The target is a bacterial ABM domain-containing protein: MTKGDHLMFTRIVELHVKPEKKEELSQKLRNEVLPILQKQPGFVDLIHLAHETELEREVAISFWKTKEDAERYHRENYNRITDMLKPLLKRDPKVETFNVDTSTSHRIAAGRAA

Starting antibody Fv (heavy chain H:, light chain L:, target residues unprefixed, each chain numbered sequentially): VH: QVQLQESGPGLVKPSETLSLTCTVSGFSVSSSHLHWVRQAPGKGLEWLGVIKYSGSTYYNTPFTSRLTISVDTSKNQFSLKLSSVTAADTAVYYCARVRQLALDHWGQGTLVTVSS VL: EIVLTQSPDFQSVTPKEKVTITCRASQSVSSNLHWYQQKPDQSPKLLIKHAKILESGIPSRFSGSGSGTDFTLTINSLEAEDAATYYCQQFYKYPLTFGQGTKLEIK

The two are predicted to dock like this:
């Protein structure tokens, strides 16, 4: 059970991949980006999603123990990561952030007021 | 060298299930997505659906109730089943590999005739 | 569903002439549009991927252009072996769709 005062934090990154670079993007996320994330303090997990029908649309969801951990990652690493990915994408990644409100996953604990 | 080969019965009776196998070599079924496409005699190409290496599928709308695409990783094979066939399902059936979101290798195709 | 409309349906052409085939999509497919060649009694063969990228082993007389909704396949100096049916195909969004085909004959 995570501490009740610390909400797990989520970054949702929307990616639009160049179709001829789809396998290369998957390989770069797995072999280069994920190892960087796994070394970051507070990193919990990463889920990479491909849109069911719109084939250029992908989403990377990272989970962090705290907002502060995610913000430190962003300041220290994110520009380097976007520079690595930019040649494979049709446009710059779009980042949105959320607190984890509810979760049934044992790795991703939700913060609750109740 | 990437190769795909379709196989199965050439004749299927109406209302029965059409069943085909795609045997692949030169790549693993776990490393790519496989598509099925068919072509009625004298007609154009019709996309049927895809199976991803994860086992998840997406079927073209007219076939969602009748089509099943599956994978057998131990045999490096993909399968297609189309239930409740009619004469309209008479076609050459192709399996095709995707790379870089293009169908870059196709099997030779196998003709399936639906007739009494 | 994204509908692809090719033009013309059929064309009889003289060797060494330039041939142009068009494909129009009912909505934007960005650059995710491919061209296939199908000779009689053969399976389709990928010619051009992503609107303009020539597949390995395809003669340089084939080229593609376009983006969004309007696409063109061009054959410079047509050869007898190019007699075939040509299909455009979008790979932008499921369900995948093909154009109706353009049959080229050599005369």
């Amino acid at each position: 059970m995570t501490k009740g005062d610390h909400l797990m934090f989520t970054r949702i990154v929307e990616l639009h991949v160049k179709p001829e670079k789809k396998e290369e993007l998957s390989q770069k996320l797995r072999n280069e980006v994920l190892p960087i994330l796994q070394k970051q303090p507070g990193f919990v997990d990463l889920i990479h999603l491909a849109h069911e029908t719109e084939l250029e649309r992908e989403v990377a969801i990272s989970f962090w123990k705290t907002k502060e951990d995610a913000e430190r990652y962003h300041r220290e690493n994110y520009n380097r990561i976007t520079d690595m990915l930019k040649p494979l994408l049709k446009r710059d990644p779009k980042v949105e952030t959320f607190n984890v409100d509810t979760s049934t996953s044992h790795r991703i604990a939700a913060g609750r007021a109740a | 060298q990437v190769q795909l080969q379709e196989s199965g019965p050439g004749l299927v009776k109406p209302s029965e299930t059409l069943s085909l196998t795609c045997t692949v070599s030169g790549f693993s079924v776990s490393s790519s997505h496989l598509h099925w496409v068919r072509q009625a005699p004298g007609k154009g190409l019709e996309w049927l659906g895809v199976i991803k290496y994860s086992g998840s599928t997406y079927y073209n709308t007219p076939f969602t109730s009748r089509l099943t695409i599956s994978v057998d990783t131990s045999k490096n094979q993909f399968s297609l089943k189309l239930s409740s066939v009619t004469a309209a399902d008479t076609a050459v059936y192709y399996c095709a590999r995707v790379r870089q979101l293009a169908l870059d290798h196709w099997g030779q195709g196998t003709l399936v005739t639906v007739s009494s | 569903e994204i509908v692809l409309t090719q033009s013309p349906d059929f064309q009889s052409v003289t060797p060494k002439e330039k041939v142009t085939i068009t494909c129009r999509a009912s909505q934007s497919v960005s650059s995710n549009l491919h061209w296939y060649q199908q000779k009689p009694d053969q399976s389709p063969k990928l010619l051009i991927k992503h609107a303009k990228i020539l597949e390995s082993g395809i003669p340089s007389r084939f080229s593609g252009s376009g983006s969004g909704t309007d696409f063109t396949l061009t054959i410079n100096s047509l050869e007898a072996e190019d007699a075939a049916t040509y299909y455009c195909q979008q790979f932008y969004k499921y369900p995948l769709t093909f154009g109706q085909g353009t049959k080229l004959e050599i005369k």

Every structure and binding effect here is computed rather than measured.

Q: H:Gln100 touches Glu20 and Glu23, H:Leu101 meets Pro19, Lys22 and Leu55, and L:Tyr92 and L:Lys93 line Thr53–Glu56. Is H:p.Gln100Asn/H:p.Leu101Gly/L:p.Tyr92Arg/L:p.Lys93Gly expected to enhance or reduce affinity?

A: It is expected to reduce it sharply. No reliable complex emerges, perhaps because the glycines remove packing and loosen both CDR3 loops.

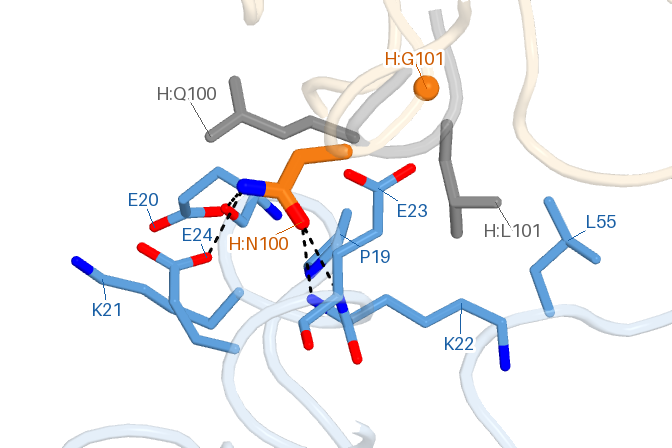
H:p.Gln100Asn/H:p.Leu101Gly near Pro19–Glu24 and Leu55, with old side chains gray, new ones orange and target residues blue. Here and below, any dashes link polar atoms that lie close in one sampled model; the discussion ignores those that don't recur across predictions.

Q: H:Arg99 grazes Glu23, H:Gln100 and L:His50 meet Glu20, and L:Lys93 rests against Thr53 and Glu54. Suppose H:p.Arg99His/H:p.Gln100Lys/L:p.His50Phe/L:p.Lys93His is introduced. What happens to binding?

A: It probably weakens greatly. The mutant cannot be placed with confidence, so no single substitution can be blamed.

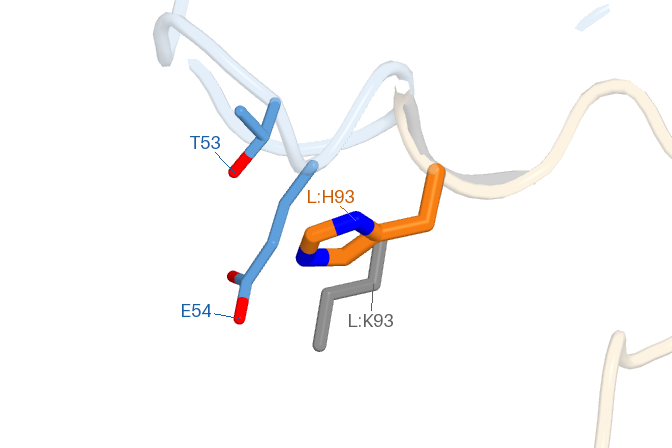
L:p.Lys93His beside Thr53 and Glu54.

Q: In CDR-H3, H:Gln100 hydrogen-bonds to the Glu20 backbone, while H:Leu101 covers Pro19, Lys22 and Leu55. Where does H:p.Gln100Lys/H:p.Leu101Phe belong: stronger binder, weaker binder, or no change?

A: A much weaker binder, by prediction. Its contacts are uncertain, but a rigid ring may not fit where leucine does.

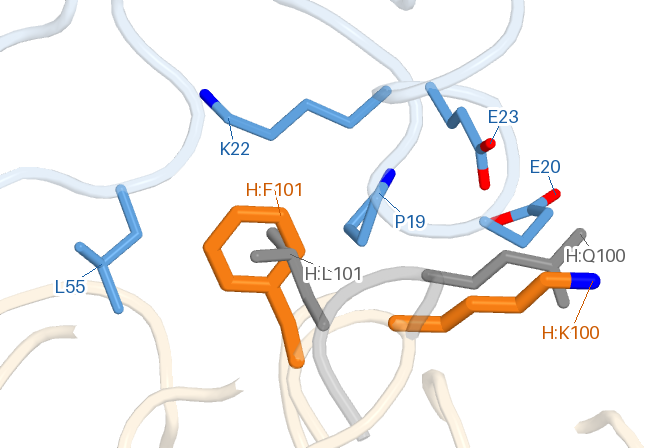
H:p.Gln100Lys/H:p.Leu101Phe near Pro19, Glu20, Lys22 and Leu55.

Q: In CDR-L1, L:Ser31 brushes Lys90 and L:Asn32 lies against Pro19. Is L:p.Ser31Arg/L:p.Asn32Ser worth making?

A: Probably, yes. A gain is predicted, and this mutant replaces the start as the incumbent, the best design so far. L:Arg31 finds no steady partner and L:Ser32 only skims Pro19 and Glu56, so the contacts leave the gain unexplained.

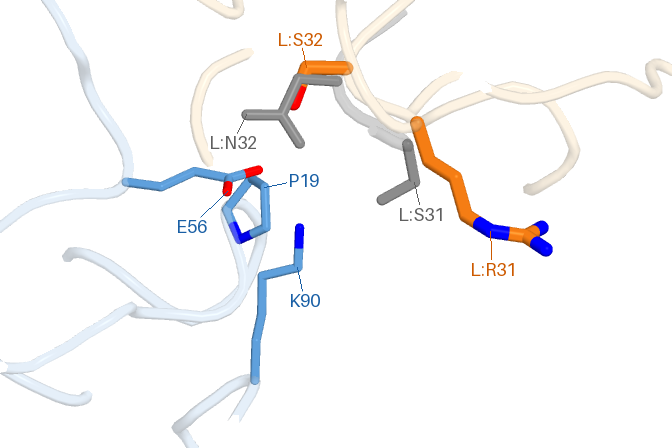
L:p.Ser31Arg/L:p.Asn32Ser near Pro19, Glu56 and Lys90.

Q: H:Val98 has no stable target contact, H:Leu101 touches Pro19 and Lys22, and L:Lys93 and L:Tyr94 line Thr53–Leu55. Should H:p.Val98Leu/H:p.Leu101Thr/L:p.Lys93Arg/L:p.Tyr94Gly enhance or reduce affinity?

A: A large reduction is expected, with no dependable binding mode. Losing both the leucine and the aromatic ring plausibly strips away nonpolar packing.

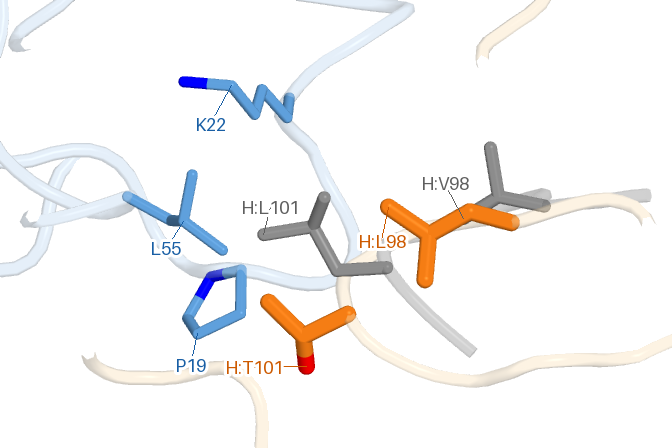
H:p.Val98Leu/H:p.Leu101Thr overlaid on the incumbent's pose, near Pro19, Lys22 and Leu55.

Q: H:Gln100 contacts Glu20 and Glu23, L:Ser30 hydrogen-bonds to Lys90, and L:Tyr94 lies against Thr53 and Leu55. Suppose H:p.Gln100His/L:p.Ser30Glu/L:p.Tyr94His is introduced. How does binding respond?

A: Probably with little change, and the incumbent stays. Both histidines preserve the old contacts, L:His94 adds a hydrogen bond to the Glu52 backbone, and L:Ser32 gains one to Glu56. L:Glu30 forms a salt bridge with Lys90 but nears the like-charged Glu56, while L:Lys93 leaves Glu54. These effects may cancel.

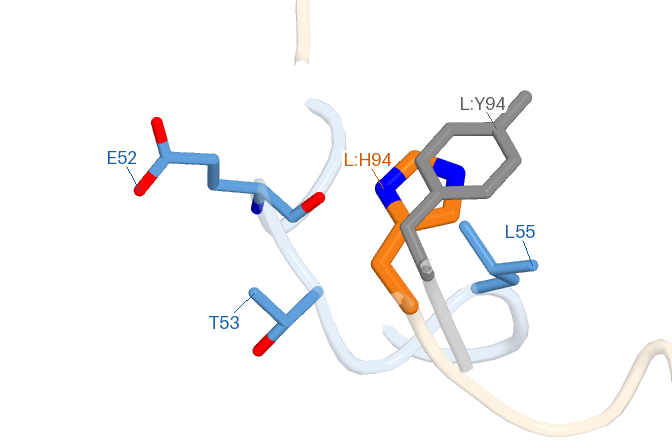
L:p.Tyr94His beside Glu52, Thr53 and Leu55.

Q: H:Gln100 meets Glu20, L:Ser32 skims Pro19 and Glu56, L:Phe91 touches Leu55, and L:Tyr92 covers Glu56. Is H:p.Gln100Leu/L:p.Ser32Asn/L:p.Phe91Gln/L:p.Tyr92Arg stronger, weaker or unchanged?

A: Far weaker, as modelled, with no trustworthy placement. Exchanging two CDR-L3 rings for flexible polar chains may undermine packing around Leu55 and Glu56.

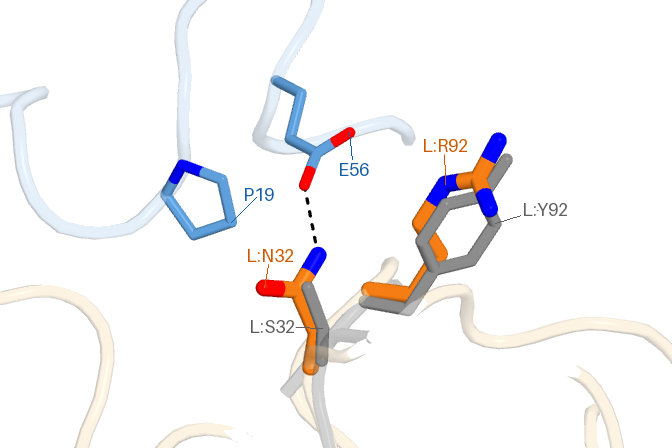
L:p.Ser32Asn/L:p.Tyr92Arg near Pro19 and Glu56.

Q: H:Leu101 rests on Pro19 and Lys22, L:Ser32 grazes Pro19 and Glu56, and L:Lys93 meets Thr53 and Glu54. Is H:p.Leu101Val/L:p.Ser32Gln/L:p.Lys93Ile worthwhile?

A: Probably not; binding is predicted to fall steeply. The geometry is unresolved, but valine may lack leucine's reach, and glutamine may crowd the serine's site.

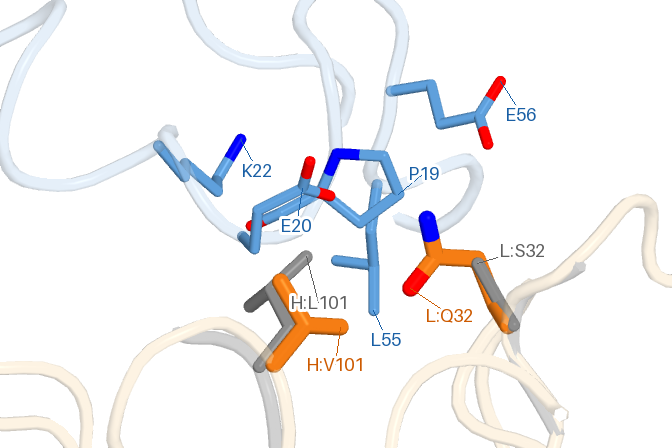
H:p.Leu101Val/L:p.Ser32Gln overlaid on the incumbent's pose, near Pro19, Lys22, Leu55 and Glu56.

Q: H:Leu101 touches Pro19 and Lys22, while L:Phe91, L:Tyr92 and L:Tyr94 together cover Thr53, Leu55 and Glu56. Is H:p.Leu101Gly/L:p.Phe91Leu/L:p.Tyr92Phe/L:p.Tyr94Glu expected to raise or lower affinity?

A: It is expected to lower it greatly, and no convincing complex forms. Lost packing and an added carboxylate facing an acidic loop are both plausible causes.

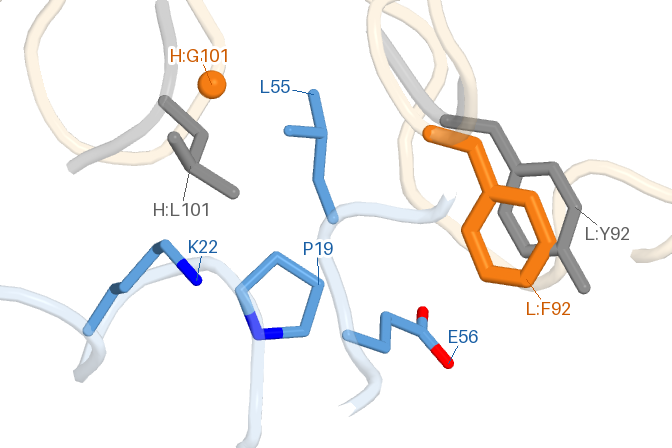
H:p.Leu101Gly/L:p.Tyr92Phe overlaid on the incumbent's pose, near Pro19, Lys22, Leu55 and Glu56.

Q: L:Ser30 hydrogen-bonds to Lys90, L:Tyr92 covers Glu56, and L:Tyr94 meets Thr53 and Leu55. Suppose L:p.Ser30Asp/L:p.Tyr92Gln/L:p.Tyr94Thr is introduced. What happens to binding?

A: It probably weakens. L:Gln92 and L:Thr94 keep the backbone hydrogen bonds to Leu55 and Thr53 but lose packing against Glu56 and Thr53, respectively. L:Asp30 pairs with Lys90 while approaching Glu56. Since L:Glu30 does likewise in a neutral mutant, the missing rings seem the likelier cause.

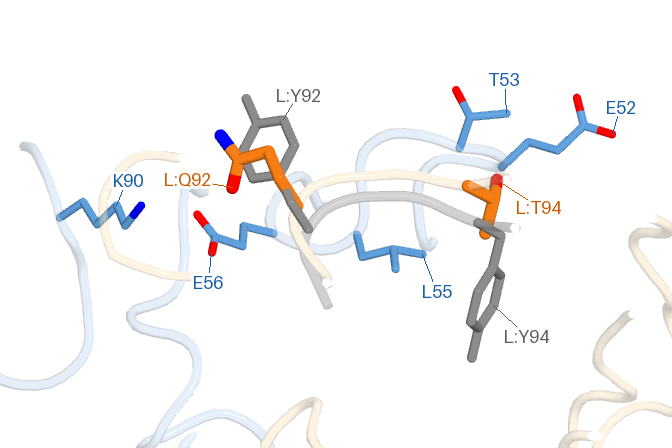
L:p.Tyr92Gln/L:p.Tyr94Thr near Thr53, Leu55 and Glu56.

Q: H:Val98 lacks a steady target partner, H:Gln100 meets Glu20 and Glu23, and L:Tyr92 and L:Lys93 follow Thr53–Glu56. Which bin fits H:p.Val98Ser/H:p.Gln100Glu/L:p.Tyr92Arg/L:p.Lys93Gly: stronger, weaker or no change?

A: Much weaker, by prediction, with no settled pose. It shares its light-chain substitutions with the first mutant, which casts suspicion on that pair without isolating it.

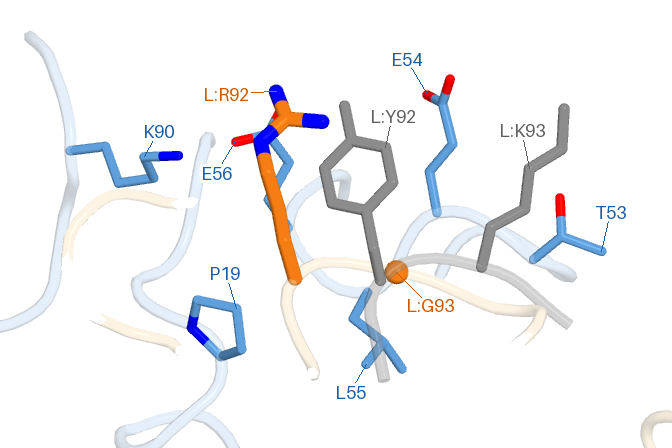
L:p.Tyr92Arg/L:p.Lys93Gly beside Thr53–Glu56.

Q: H:Gln100 touches Glu20 and Glu23, L:Arg31 has no lasting contact, L:Phe91 meets Leu55, and L:Lys93 lies along Thr53 and Glu54. Is H:p.Gln100Asp/L:p.Arg31Ser/L:p.Phe91Met/L:p.Lys93Arg worth making?

A: Probably, yes. Binding is predicted to improve, making this the incumbent. H:Asp100 hydrogen-bonds to the backbone of Lys22 and Glu23. A short carboxylate suits the exposed amides at a helix's start, which may outweigh repulsion from Glu23. L:Arg93 forms a salt bridge with Glu54, L:Met91 keeps the Leu55 contact, and the restored L:Ser31 brushes Pro19 and Lys90. Elsewhere, H:Leu101 regains Leu55, and hydrogen bonds join H:Lys52 to the Glu52 backbone and L:Ser32 to Glu56. Any of these could contribute.

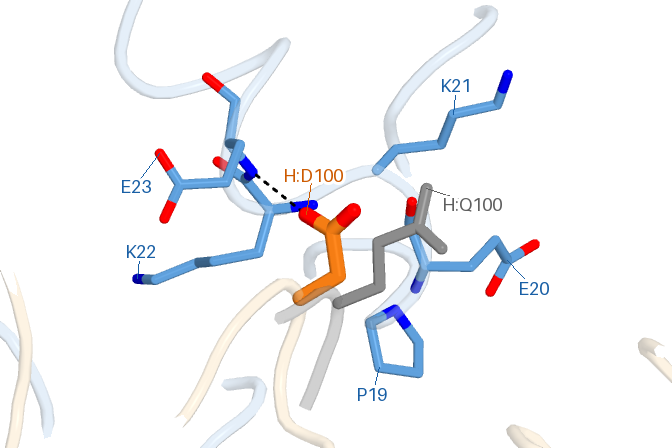
H:p.Gln100Asp beside Pro19–Glu23.

Q: H:Ser32 and H:Tyr53 make no consistent target contact, whereas L:Arg93 pairs with Glu54. Should H:p.Ser32Leu/H:p.Tyr53Ser/L:p.Arg93Lys enhance or reduce affinity?

A: Enhancement is expected, and the mutant becomes the incumbent. H:Leu32 just reaches Glu23, and L:Lys93 rests against Thr53 and Glu54. The salt bridge appears dispensable, but these contacts do not clearly explain the gain.

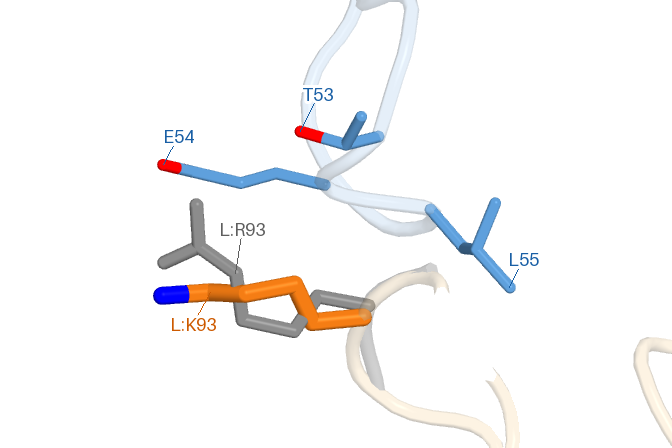
L:p.Arg93Lys beside Thr53, Glu54 and Leu55.

Q: H:Tyr58 in CDR-H2 covers Glu52 and Thr53, and H:Leu101 sits among Pro19, Lys22 and Leu55. Suppose H:p.Tyr58Asp/H:p.Leu101Arg is introduced. How does binding respond?

A: It probably weakens severely. No reliable pose results, but both substitutions put charge where there was packing: aspartate could repel Glu52, and arginine could repel Lys22.

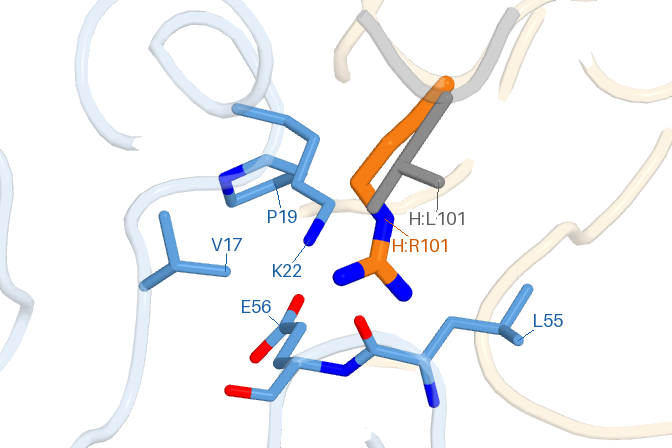
H:p.Leu101Arg overlaid on the incumbent's pose, near Pro19, Lys22 and Leu55.

Q: H:Ser31 and H:Val98 lack steady target contacts, L:Ile53 touches Glu20, and L:Tyr94 meets Thr53 and Leu55. Is H:p.Ser31Glu/H:p.Val98Ser/L:p.Ile53Thr/L:p.Tyr94Phe stronger, weaker or unchanged?

A: Stronger, as modelled, and it takes over as incumbent. L:Phe94 retains tyrosine's packing and backbone bond, suggesting the hydroxyl is unnecessary. The other new residues make no stable target contact, H:Lys52 loses its bond to Glu52, and H:Arg99 leaves Glu23, so the source of the gain is unclear.

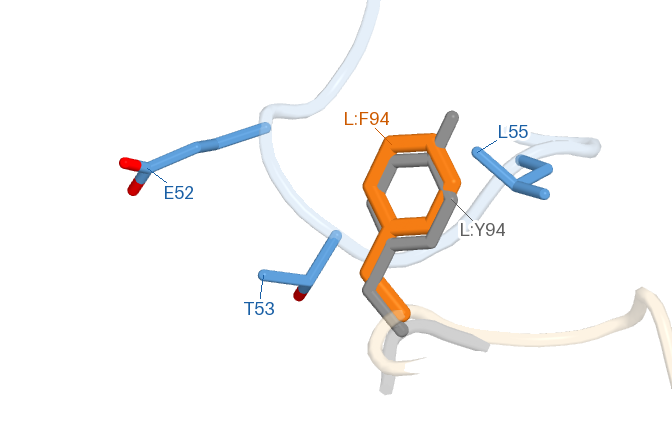
L:p.Tyr94Phe beside Glu52, Thr53 and Leu55.

Q: H:Leu32 now rests against Glu23, and L:Phe94 against Thr53 and Leu55. Is H:p.Leu32Phe/L:p.Phe94Arg worthwhile?

A: Probably not; a large fall in binding is predicted. L:Arg94 keeps the old contacts and adds a hydrogen bond to the Glu52 backbone. However, H:Phe32 loses Glu23, H:Tyr58 loses Thr53, and L:Lys93 loses Glu54. The extra bond apparently cannot repay the lost packing.

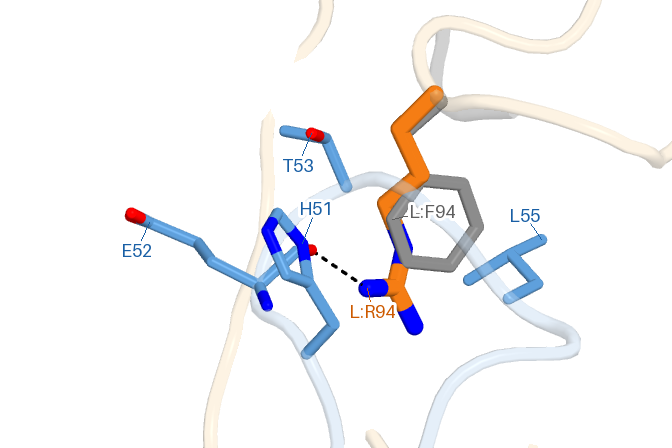
L:p.Phe94Arg near His51, Glu52, Thr53 and Leu55.

The best design overall carries H:p.Ser31Glu/H:p.Ser32Leu/H:p.Tyr53Ser/H:p.Val98Ser/H:p.Gln100Asp and L:p.Asn32Ser/L:p.Ile53Thr/L:p.Phe91Met/L:p.Tyr94Phe. It is predicted to bind far better than the start, through a confidently modelled interface.

Its sequence: VH: QVQLQESGPGLVKPSETLSLTCTVSGFSVSELHLHWVRQAPGKGLEWLGVIKSSGSTYYNTPFTSRLTISVDTSKNQFSLKLSSVTAADTAVYYCARSRDLALDHWGQGTLVTVSS VL: EIVLTQSPDFQSVTPKEKVTITCRASQSVSSSLHWYQQKPDQSPKLLIKHAKTLESGIPSRFSGSGSGTDFTLTINSLEAEDAATYYCQQMYKFPLTFGQGTKLEIK

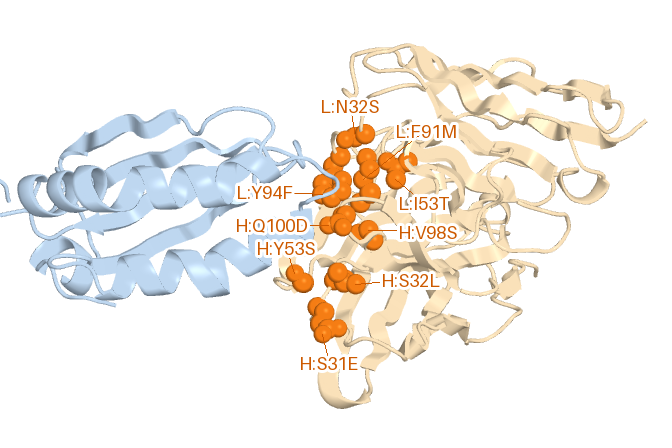
The final complex, with the target pale blue, the binder pale orange and side chains that differ from the start as orange spheres.

The predictions favor a binder that grips two target stretches, Pro19–Glu23 and Glu52–Glu56. At the first, they favor a short hydrogen-bond acceptor, H:Asp100, facing the helix backbone, with H:Leu32 against Glu23 and L:His50 against Pro19 and Glu20. Nonpolar H:Leu101 bridges the two stretches.

At the second, they favor aromatic side chains: H:Tyr58, L:Tyr92 and L:Phe94, the last two also making backbone hydrogen bonds. Tyrosine or histidine appears tolerable in place of L:Phe94. A long basic residue such as L:Lys93 suits Glu54, while the small, polar L:Ser30 and L:Ser32 bond to Lys90 and Glu56.

The predictions disfavor replacing H:Leu101 or L:Tyr92, putting glycine at CDR3 contact positions, and giving up ring packing for an extra polar contact. Because every mutant combines substitutions, each of these preferences remains an inference.